# Mutating a helical minibinder against a bacterial endonuclease

The surface that this binder covered on its target, a bacterial endonuclease, spanned two helical segments and their neighbouring loops. It offered aliphatic and aromatic side chains for packing, with a lysine on one segment and a pair of acidic residues on the other.

Target sequence: MKQYYVYILCSKRNGTLYTGVTSNLIKRVYEHKNKLSDSFTKAYDVNNLVWYELHQTAESAIAREKQIKKWERKWKLKLIEEHNPEWNDLYDHICENSGFPFSRE

Starting binder, 68 residues: SIEELMTFLMMMIYQLKKMIKMLAKKLKELEAKGEDPEEQKQIRKQMKMLKKMLKMNQKIVKILMKLD

Predicted structure:
């Protein structure tokens, strides 16, 4: 079953934010961290994953991304800090919690 | 699939960087105290091997991205 992620990257705590959508969160954040992404996130080192949300359809994820992009900054900060008050880079979590392809049913 | 292989290699790159960082921290501590020169030598050897594996995996990922 294909899954979709809405995500927020930051440059640092309370820094520059970037909102996106992807079907492969590990790959997308890897691209940002290795400067293989668009010029905006590359130029401002926006590569720390601070929030993400799983969606079962592309339509739901795209709608959510558009909603978040229109928010004032304070609402985006509140969204991040609700479950990630320390602004931890969640990339560690998604890389450590991913299963091996051969070990899946 | 090419995407699944890339994702696996990206996770391996993450683990290799983590291991290299941990070894670099331990080496720095031993160097500062002037302790265990044989252990320092072994750590440098391990780090050199892990850095080679890291670069190889990074090259493979770059190739796969061009094919995808």
């Amino acid at each position: 079953m294909k899954q979709y992620y809405v995500y927020i990257l930051c440059s640092k705590r309370n820094g520059t934010l970037y909102t996106g959508v992807t079907s492969n969160l590990i790959k997308r954040v890897y691209e940002h961290k290795n400067k293989l992404s668009d010029s905006f996130t590359k130029a401002y080192d926006v590569n720390n994953l601070v929030w993400y949300e799983l969606h079962q359809t592309a339509e739901s994820a795209i709608a959510r991304e558009k909603q978040i992009k229109k928010w004032e900054r304070k609402w985006k900060l509140k969204l991040i800090e609700e479950h990630n008050p320390e602004w931890n880079d969640l990339y560690d979590h998604i890389c450590e919690n991913s299963g091996f392809p051969f070990s899946r049913e | 699939s090419i995407e699944e292989l890339m994702t696996f290699l990206m996770m391996m790159i993450y683990q290799l960087k983590k291991m290299i960082k941990m070894l670099a921290k331990k080496l720095k501590e031993l160097e500062a105290k002037g302790e265990d020169p044989e252990e320092q030598k072994q750590i440098r050897k391990q780090m050199k091997m892990l850095k080679k594996m890291l670069k190889m995996n990074q090259k493979i990922v770059k190739i796969l991205m061009k094919l995808d």

All structures and binding effects described here were computed rather than measured.

The binder's first helix made most of the starting interface. Its Glu3 and Thr7 hydrogen-bonded to target Asn24, Met10 lay against target Ile26, Lys27 and Tyr30, and Tyr14 and Lys18 reached the acidic region around target Asp92 and Glu96. From the second helix, Val61 and Met65 also met target Tyr30. Each round introduced mutations into the incumbent, the best binder so far, and was judged against it.

## Round 1: Met6Glu and Met19Arg

With Met6Glu and Met19Arg, the binder was predicted to grip the target better. Binder Met6 had rested against target Lys27, and glutamate replaced that packing with a salt bridge, while binder Met65 lost contact with target Tyr30. Position 19, also in the first helix, made no steady target contact in either form. The new charge pair was a plausible source of the gain, although neither mutation was tried alone. Both were carried forward.

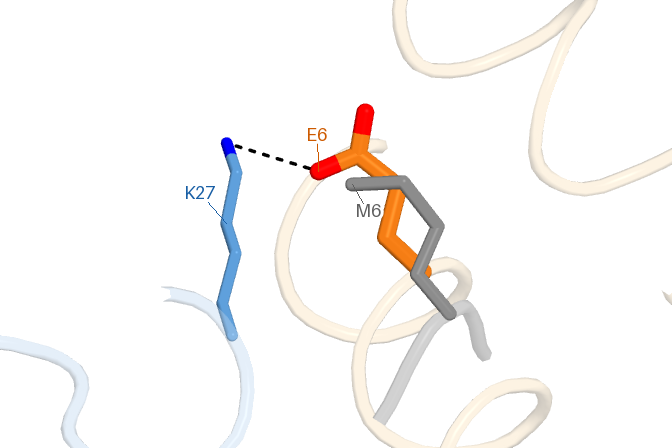
Met6Glu is shown beside target Lys27, with the old side chain in gray, the new one in orange and the target residue in blue. Only one of the repeated predictions is pictured each time, with dashes for its possible hydrogen bonds; only those that persist from model to model count as bonds in the text.

## Round 2: Glu6Phe and Tyr14Asn

If tested, Glu6Phe with Tyr14Asn would be expected to come out far behind the incumbent. The variant could not be placed reliably on the target, so its contacts were unknown. Phenylalanine could not preserve the salt bridge to target Lys27, and asparagine lacked the ring that had lain against target Tyr91, Asp92 and Cys95. Either loss may have mattered, and the pair was discarded.

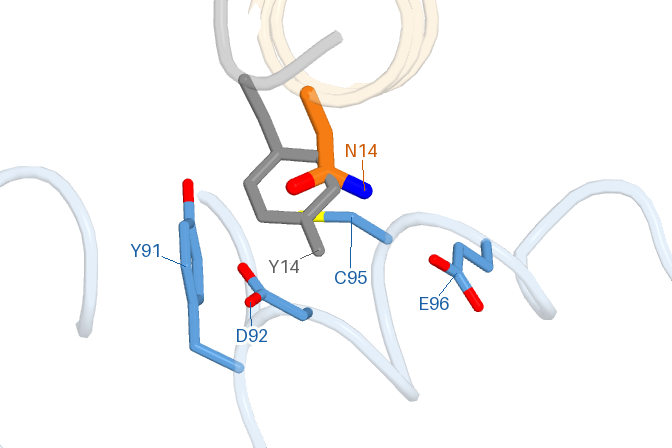
Tyr14Asn is shown with target Tyr91, Asp92, Cys95 and Glu96.

## Round 3: Tyr14His

What Tyr14His did to predicted binding was improve it. Like tyrosine, histidine packed against target Tyr91, Asp92 and Cys95 and hydrogen-bonded to Asp92. Binder Lys18 also gained packing against that aspartate. The smaller ring perhaps kept the useful interactions while leaving room for its neighbour one helical turn away. This variant became the incumbent.

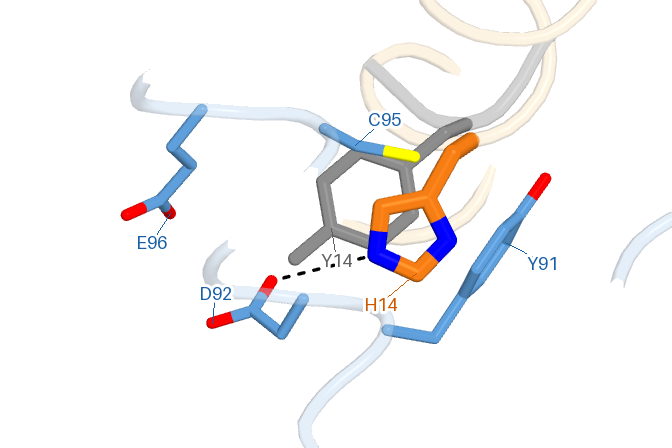
Tyr14His is shown with target Tyr91, Asp92, Cys95 and Glu96.

## Round 4: Met12Gln

In the presence of Met12Gln, modelled binding appeared unaffected. Neither side chain at this first-helix position engaged the target steadily, which probably explained why a polar replacement was tolerated. The incumbent stood.

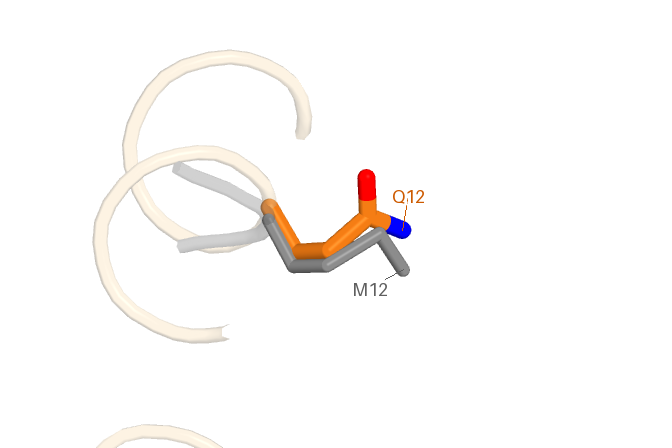
Met12Gln is shown with no target residue near enough to draw.

## Round 5: Gln15Asn

The Gln15Asn variant probably bound about equally well, according to the prediction. Both amides only grazed target Cys95 and Glu96, so shortening the side chain had little to disrupt. Packing was lost between binder Glu3 and target Asn24 and between binder Lys18 and target Asp92, without evident cost. The mutation was not kept.

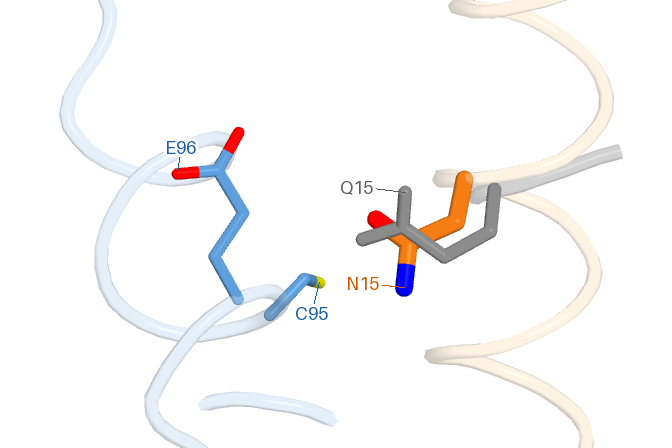
Gln15Asn is shown with target Cys95 and Glu96.

## Round 6: Glu3Lys, Glu4Asp and His14Ser

With Glu3Lys, Glu4Asp and His14Ser, the binder's computed grip was far worse. Lysine at position 3 lost the hydrogen bond and packing with target Asn24, while position 4 still had no steady partner. Binder Ser14 hydrogen-bonded to target Asp92 and touched Cys95, but lacked the ring's packing against Tyr91 and Asp92. The binder shifted, and its Lys18 also stopped packing against target Asp92. Weakening two separate anchors could explain the result, though no single mutation could be blamed. All three were dropped.

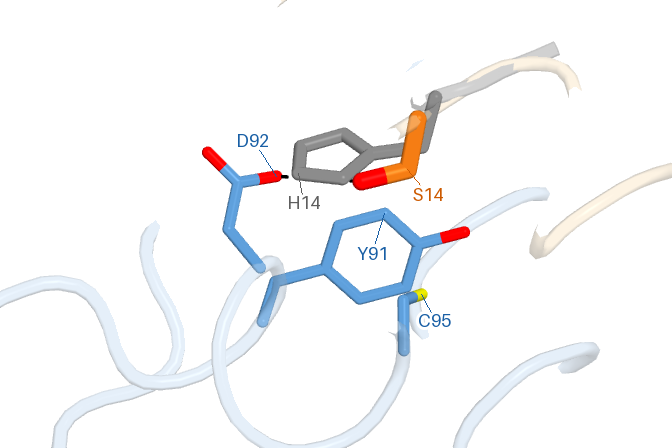
His14Ser is shown with target Tyr91, Asp92 and Cys95.

## Round 7: Leu50Asn

If tested, Leu50Asn would be expected to finish level with the incumbent. This second-helix position had no lasting target contact as either leucine or asparagine, consistent with its indifference to polarity. Leucine was retained.

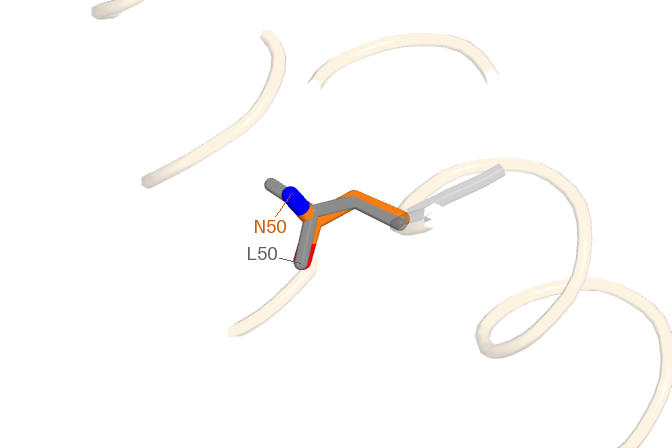
Leu50Asn is shown with no target residue close enough to include.

## Round 8: Glu4Asp and Glu6Asp

What Glu4Asp and Glu6Asp did to predicted binding was reduce it greatly. Binder Asp6 still formed a salt bridge with target Lys27, position 4 remained without a steady contact, and binder Glu3 lost its packing against target Asn24. These small changes did not explain so large a decline. Aspartate favors helices less than glutamate does, so two close together may have unsettled the first helix. Neither was kept.

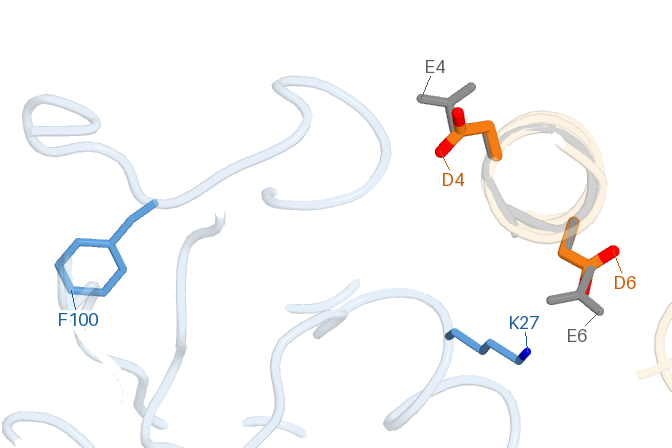
Glu6Asp and Glu4Asp are shown with target Lys27 and Phe100.

## Round 9: Phe8Ile and Met65Ile

In the presence of Phe8Ile and Met65Ile, computed binding appeared diminished. Binder Met65 had reached from the second helix to target Glu31 and Leu36, whereas the shorter, branched isoleucine merely brushed Leu36. Position 8 had no consistent contact before or after. Lost reach at position 65 was therefore the more visible explanation, but its effect was not isolated. The incumbent remained.

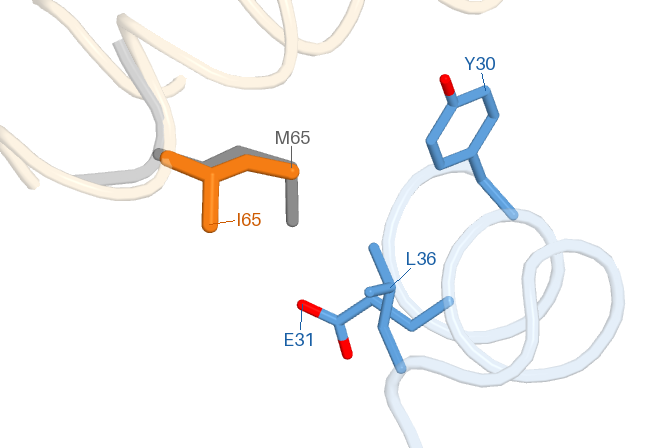
Met65Ile is shown with target Tyr30, Glu31 and Leu36.

## Round 10: Glu4Phe and Met10Trp

The variant carrying Glu4Phe and Met10Trp was predicted to bind far worse, and no dependable bound arrangement emerged. Binder Met10 had fitted against target Lys27 and Tyr30, where a bulky, rigid tryptophan may have found too little room. Binder Glu4 had lacked a steady partner, but its replacement could also have contributed. Both mutations were rejected.

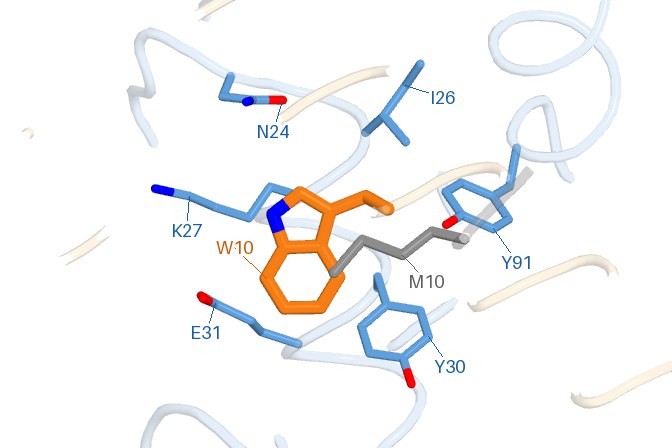
Met10Trp is shown with target Asn24, Ile26, Lys27, Tyr30, Glu31 and Tyr91.

## Round 11: Lys17Gln

With Lys17Gln, the binder's modelled grip was about the same. Neither residue at this first-helix site held a target contact, so removing the charge broke no salt bridge across the interface. Binder Phe8 gained packing against target Phe100 without apparent benefit, and the mutation was set aside.

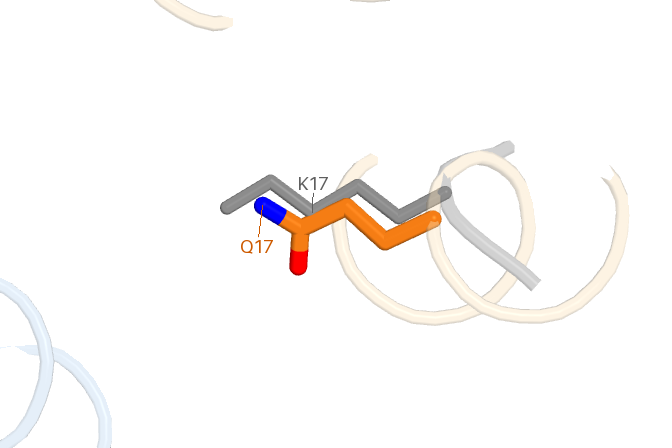
Lys17Gln is shown with no target residue within drawing distance.

## Round 12: Gln46Arg

If tested, Gln46Arg would be expected to come out even with the incumbent. Despite its greater length and positive charge, arginine at this second-helix position found no steady partner on the target, just as glutamine had found none. The incumbent was unchanged.

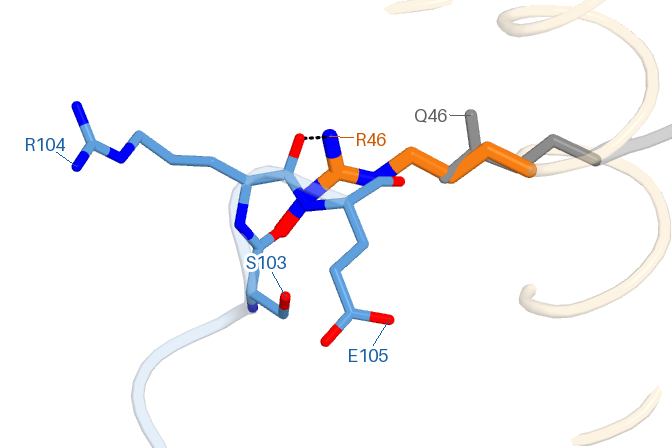
Gln46Arg is shown with target Ser103, Arg104 and Glu105.

## Round 13: Gln15Phe

What Gln15Phe did to predicted binding was essentially nothing. The glutamine's glancing contact with target Cys95 and Glu96 disappeared, and the ring established none of its own, although binder Met11 gained contact with target Phe100. As in round 5, position 15 seemed to contribute little. Glutamine stayed.

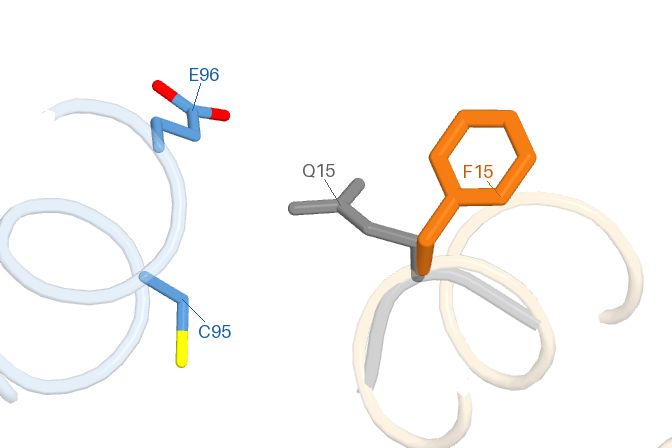
Gln15Phe is shown with target Cys95 and Glu96.

## Round 14: Glu4Thr and Met12Gln

In the presence of Glu4Thr and Met12Gln, computed binding appeared unchanged. Neither position engaged the target steadily before or after, and neither mutation was adopted. The result suggested that position 4 did not require a negative charge, although it did not establish that aspartate or phenylalanine had been harmless there.

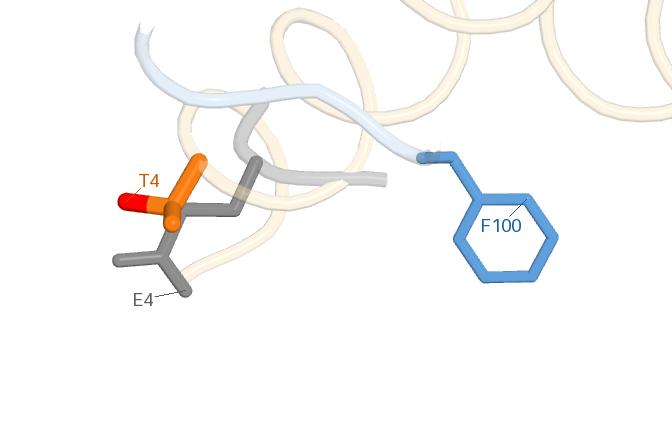
Glu4Thr is shown with target Phe100.

## Round 15: Phe8Tyr

The Phe8Tyr variant probably bound about as well as the incumbent, by prediction. Tyrosine settled against target Phe100, where the incumbent's phenylalanine had made no steady contact. An added contact thus did not necessarily mean a better design, and phenylalanine was retained.

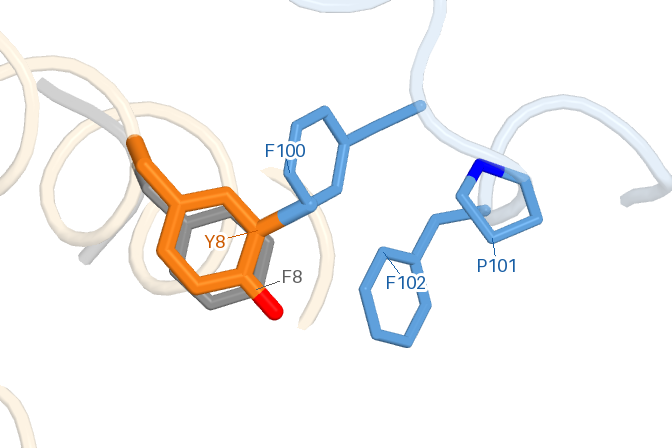
Phe8Tyr is shown with target Phe100, Pro101 and Phe102.

## Round 16: Met11Arg and Lys18Met

With Met11Arg and Lys18Met, the binder was predicted to hold the target about equally well. Arginine preserved packing against target Ile26 and Cys95, presumably through its aliphatic stem, and exchanged target Ser98 for Asn97. Methionine at position 18 gave up salt bridges to target Asp92 and Glu96 and only skimmed Asp92, while binder Gln15 gained a hydrogen bond to the backbone of target Cys95. Either the salt bridges contributed little or the other changes offset their loss. The pair was not carried forward.

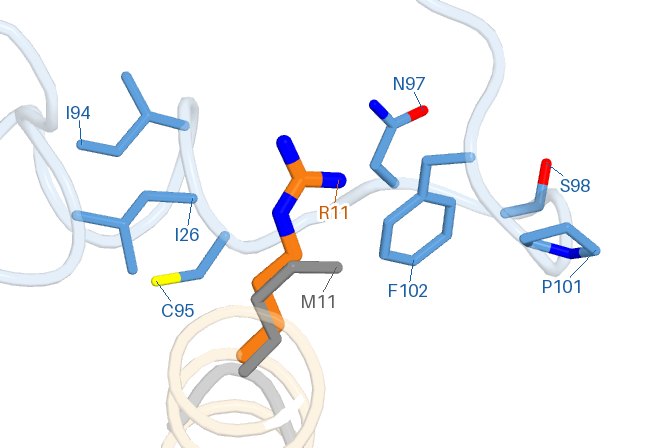
Met11Arg is shown among target residues including Ile26, Cys95, Asn97 and Ser98.

## Round 17: Leu5Met, Met11Val and Gln46Arg

If tested together, Leu5Met, Met11Val and Gln46Arg would be expected to come out ahead of the incumbent. Binder Val11 kept the packing against target Ile26 and Cys95 but no longer reached Ser98, and binder Thr7 and Phe8 both gained contact with target Phe100. Positions 5 and 46 had no steady target contacts in either form.

The compact valine may have let the target loop settle closer to the first helix. Gln46Arg alone had been neutral, but Leu5Met and Met11Val were never separated, so the gain belonged to the combination. All three were kept.

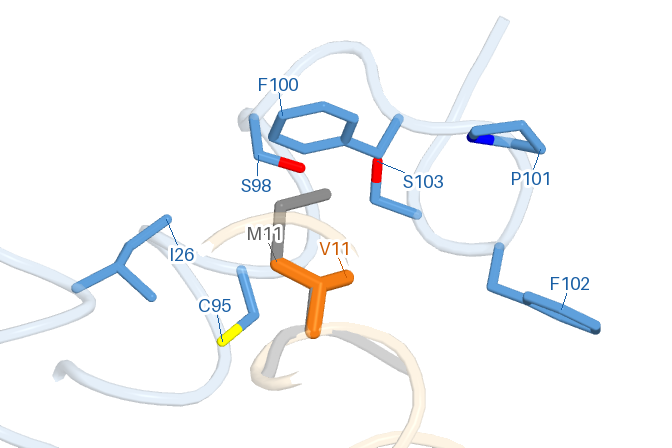
Met11Val is shown among target residues including Ile26, Cys95, Ser98 and Phe100.

## The resulting design

The round 17 variant was the best overall, with predicted binding far better than that of the starting design. It carried Leu5Met, Met6Glu, Met11Val, Tyr14His, Met19Arg and Gln46Arg.

Final binder: SIEEMETFLMVMIHQLKKRIKMLAKKLKELEAKGEDPEEQKQIRKRMKMLKKMLKMNQKIVKILMKLD

In its modelled complex, binder Phe8 also touched target Pro101, binder Met12 and Gln15 lay against target Phe102, and Gln15 hydrogen-bonded to target Glu96.

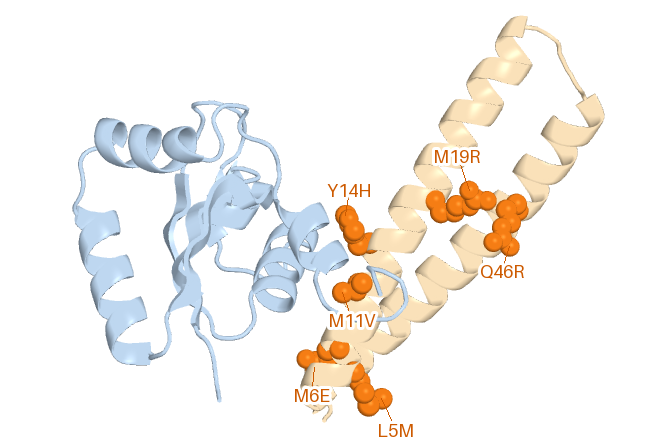
The whole final complex is shown with the target in pale blue, the binder in pale orange and the side chains that differ from the start as orange spheres.

## What this target wants from a binder

The predictions favored a first helix with a nonpolar centre and polar anchors on either side. In the centre, flexible Met10 and Ile13 covered target Tyr30, compact Val11 met target Ile26 and Cys95, and an aromatic ring at position 8 faced target Phe100. The second helix extended this surface, with Val61 against target Tyr30 and the long Met65 against target Glu31 and Leu36.

On one side, the favored design used Glu3 and Thr7 to hydrogen-bond to target Asn24, and the acidic Glu6 and Asp68 to pair with target Lys27. On the other, it placed a small, hydrogen-bonding ring beside target Asp92: Tyr14His was the only mutation shown to improve predicted binding by itself. Binder Lys18 complemented the acidic patch, though it was replaceable alongside Met11Arg.

Binder positions 12, 15, 17, 46 and 50 tolerated the replacements tried. The predictions disfavored combinations that reversed the charge at position 3, put aspartate at positions 4 and 6, placed large aromatics at 4, 6 or 10, removed the ring at 14, or put isoleucine at 8 and 65. Because those mutations came in groups, each is a reason for caution rather than a demonstrated cause.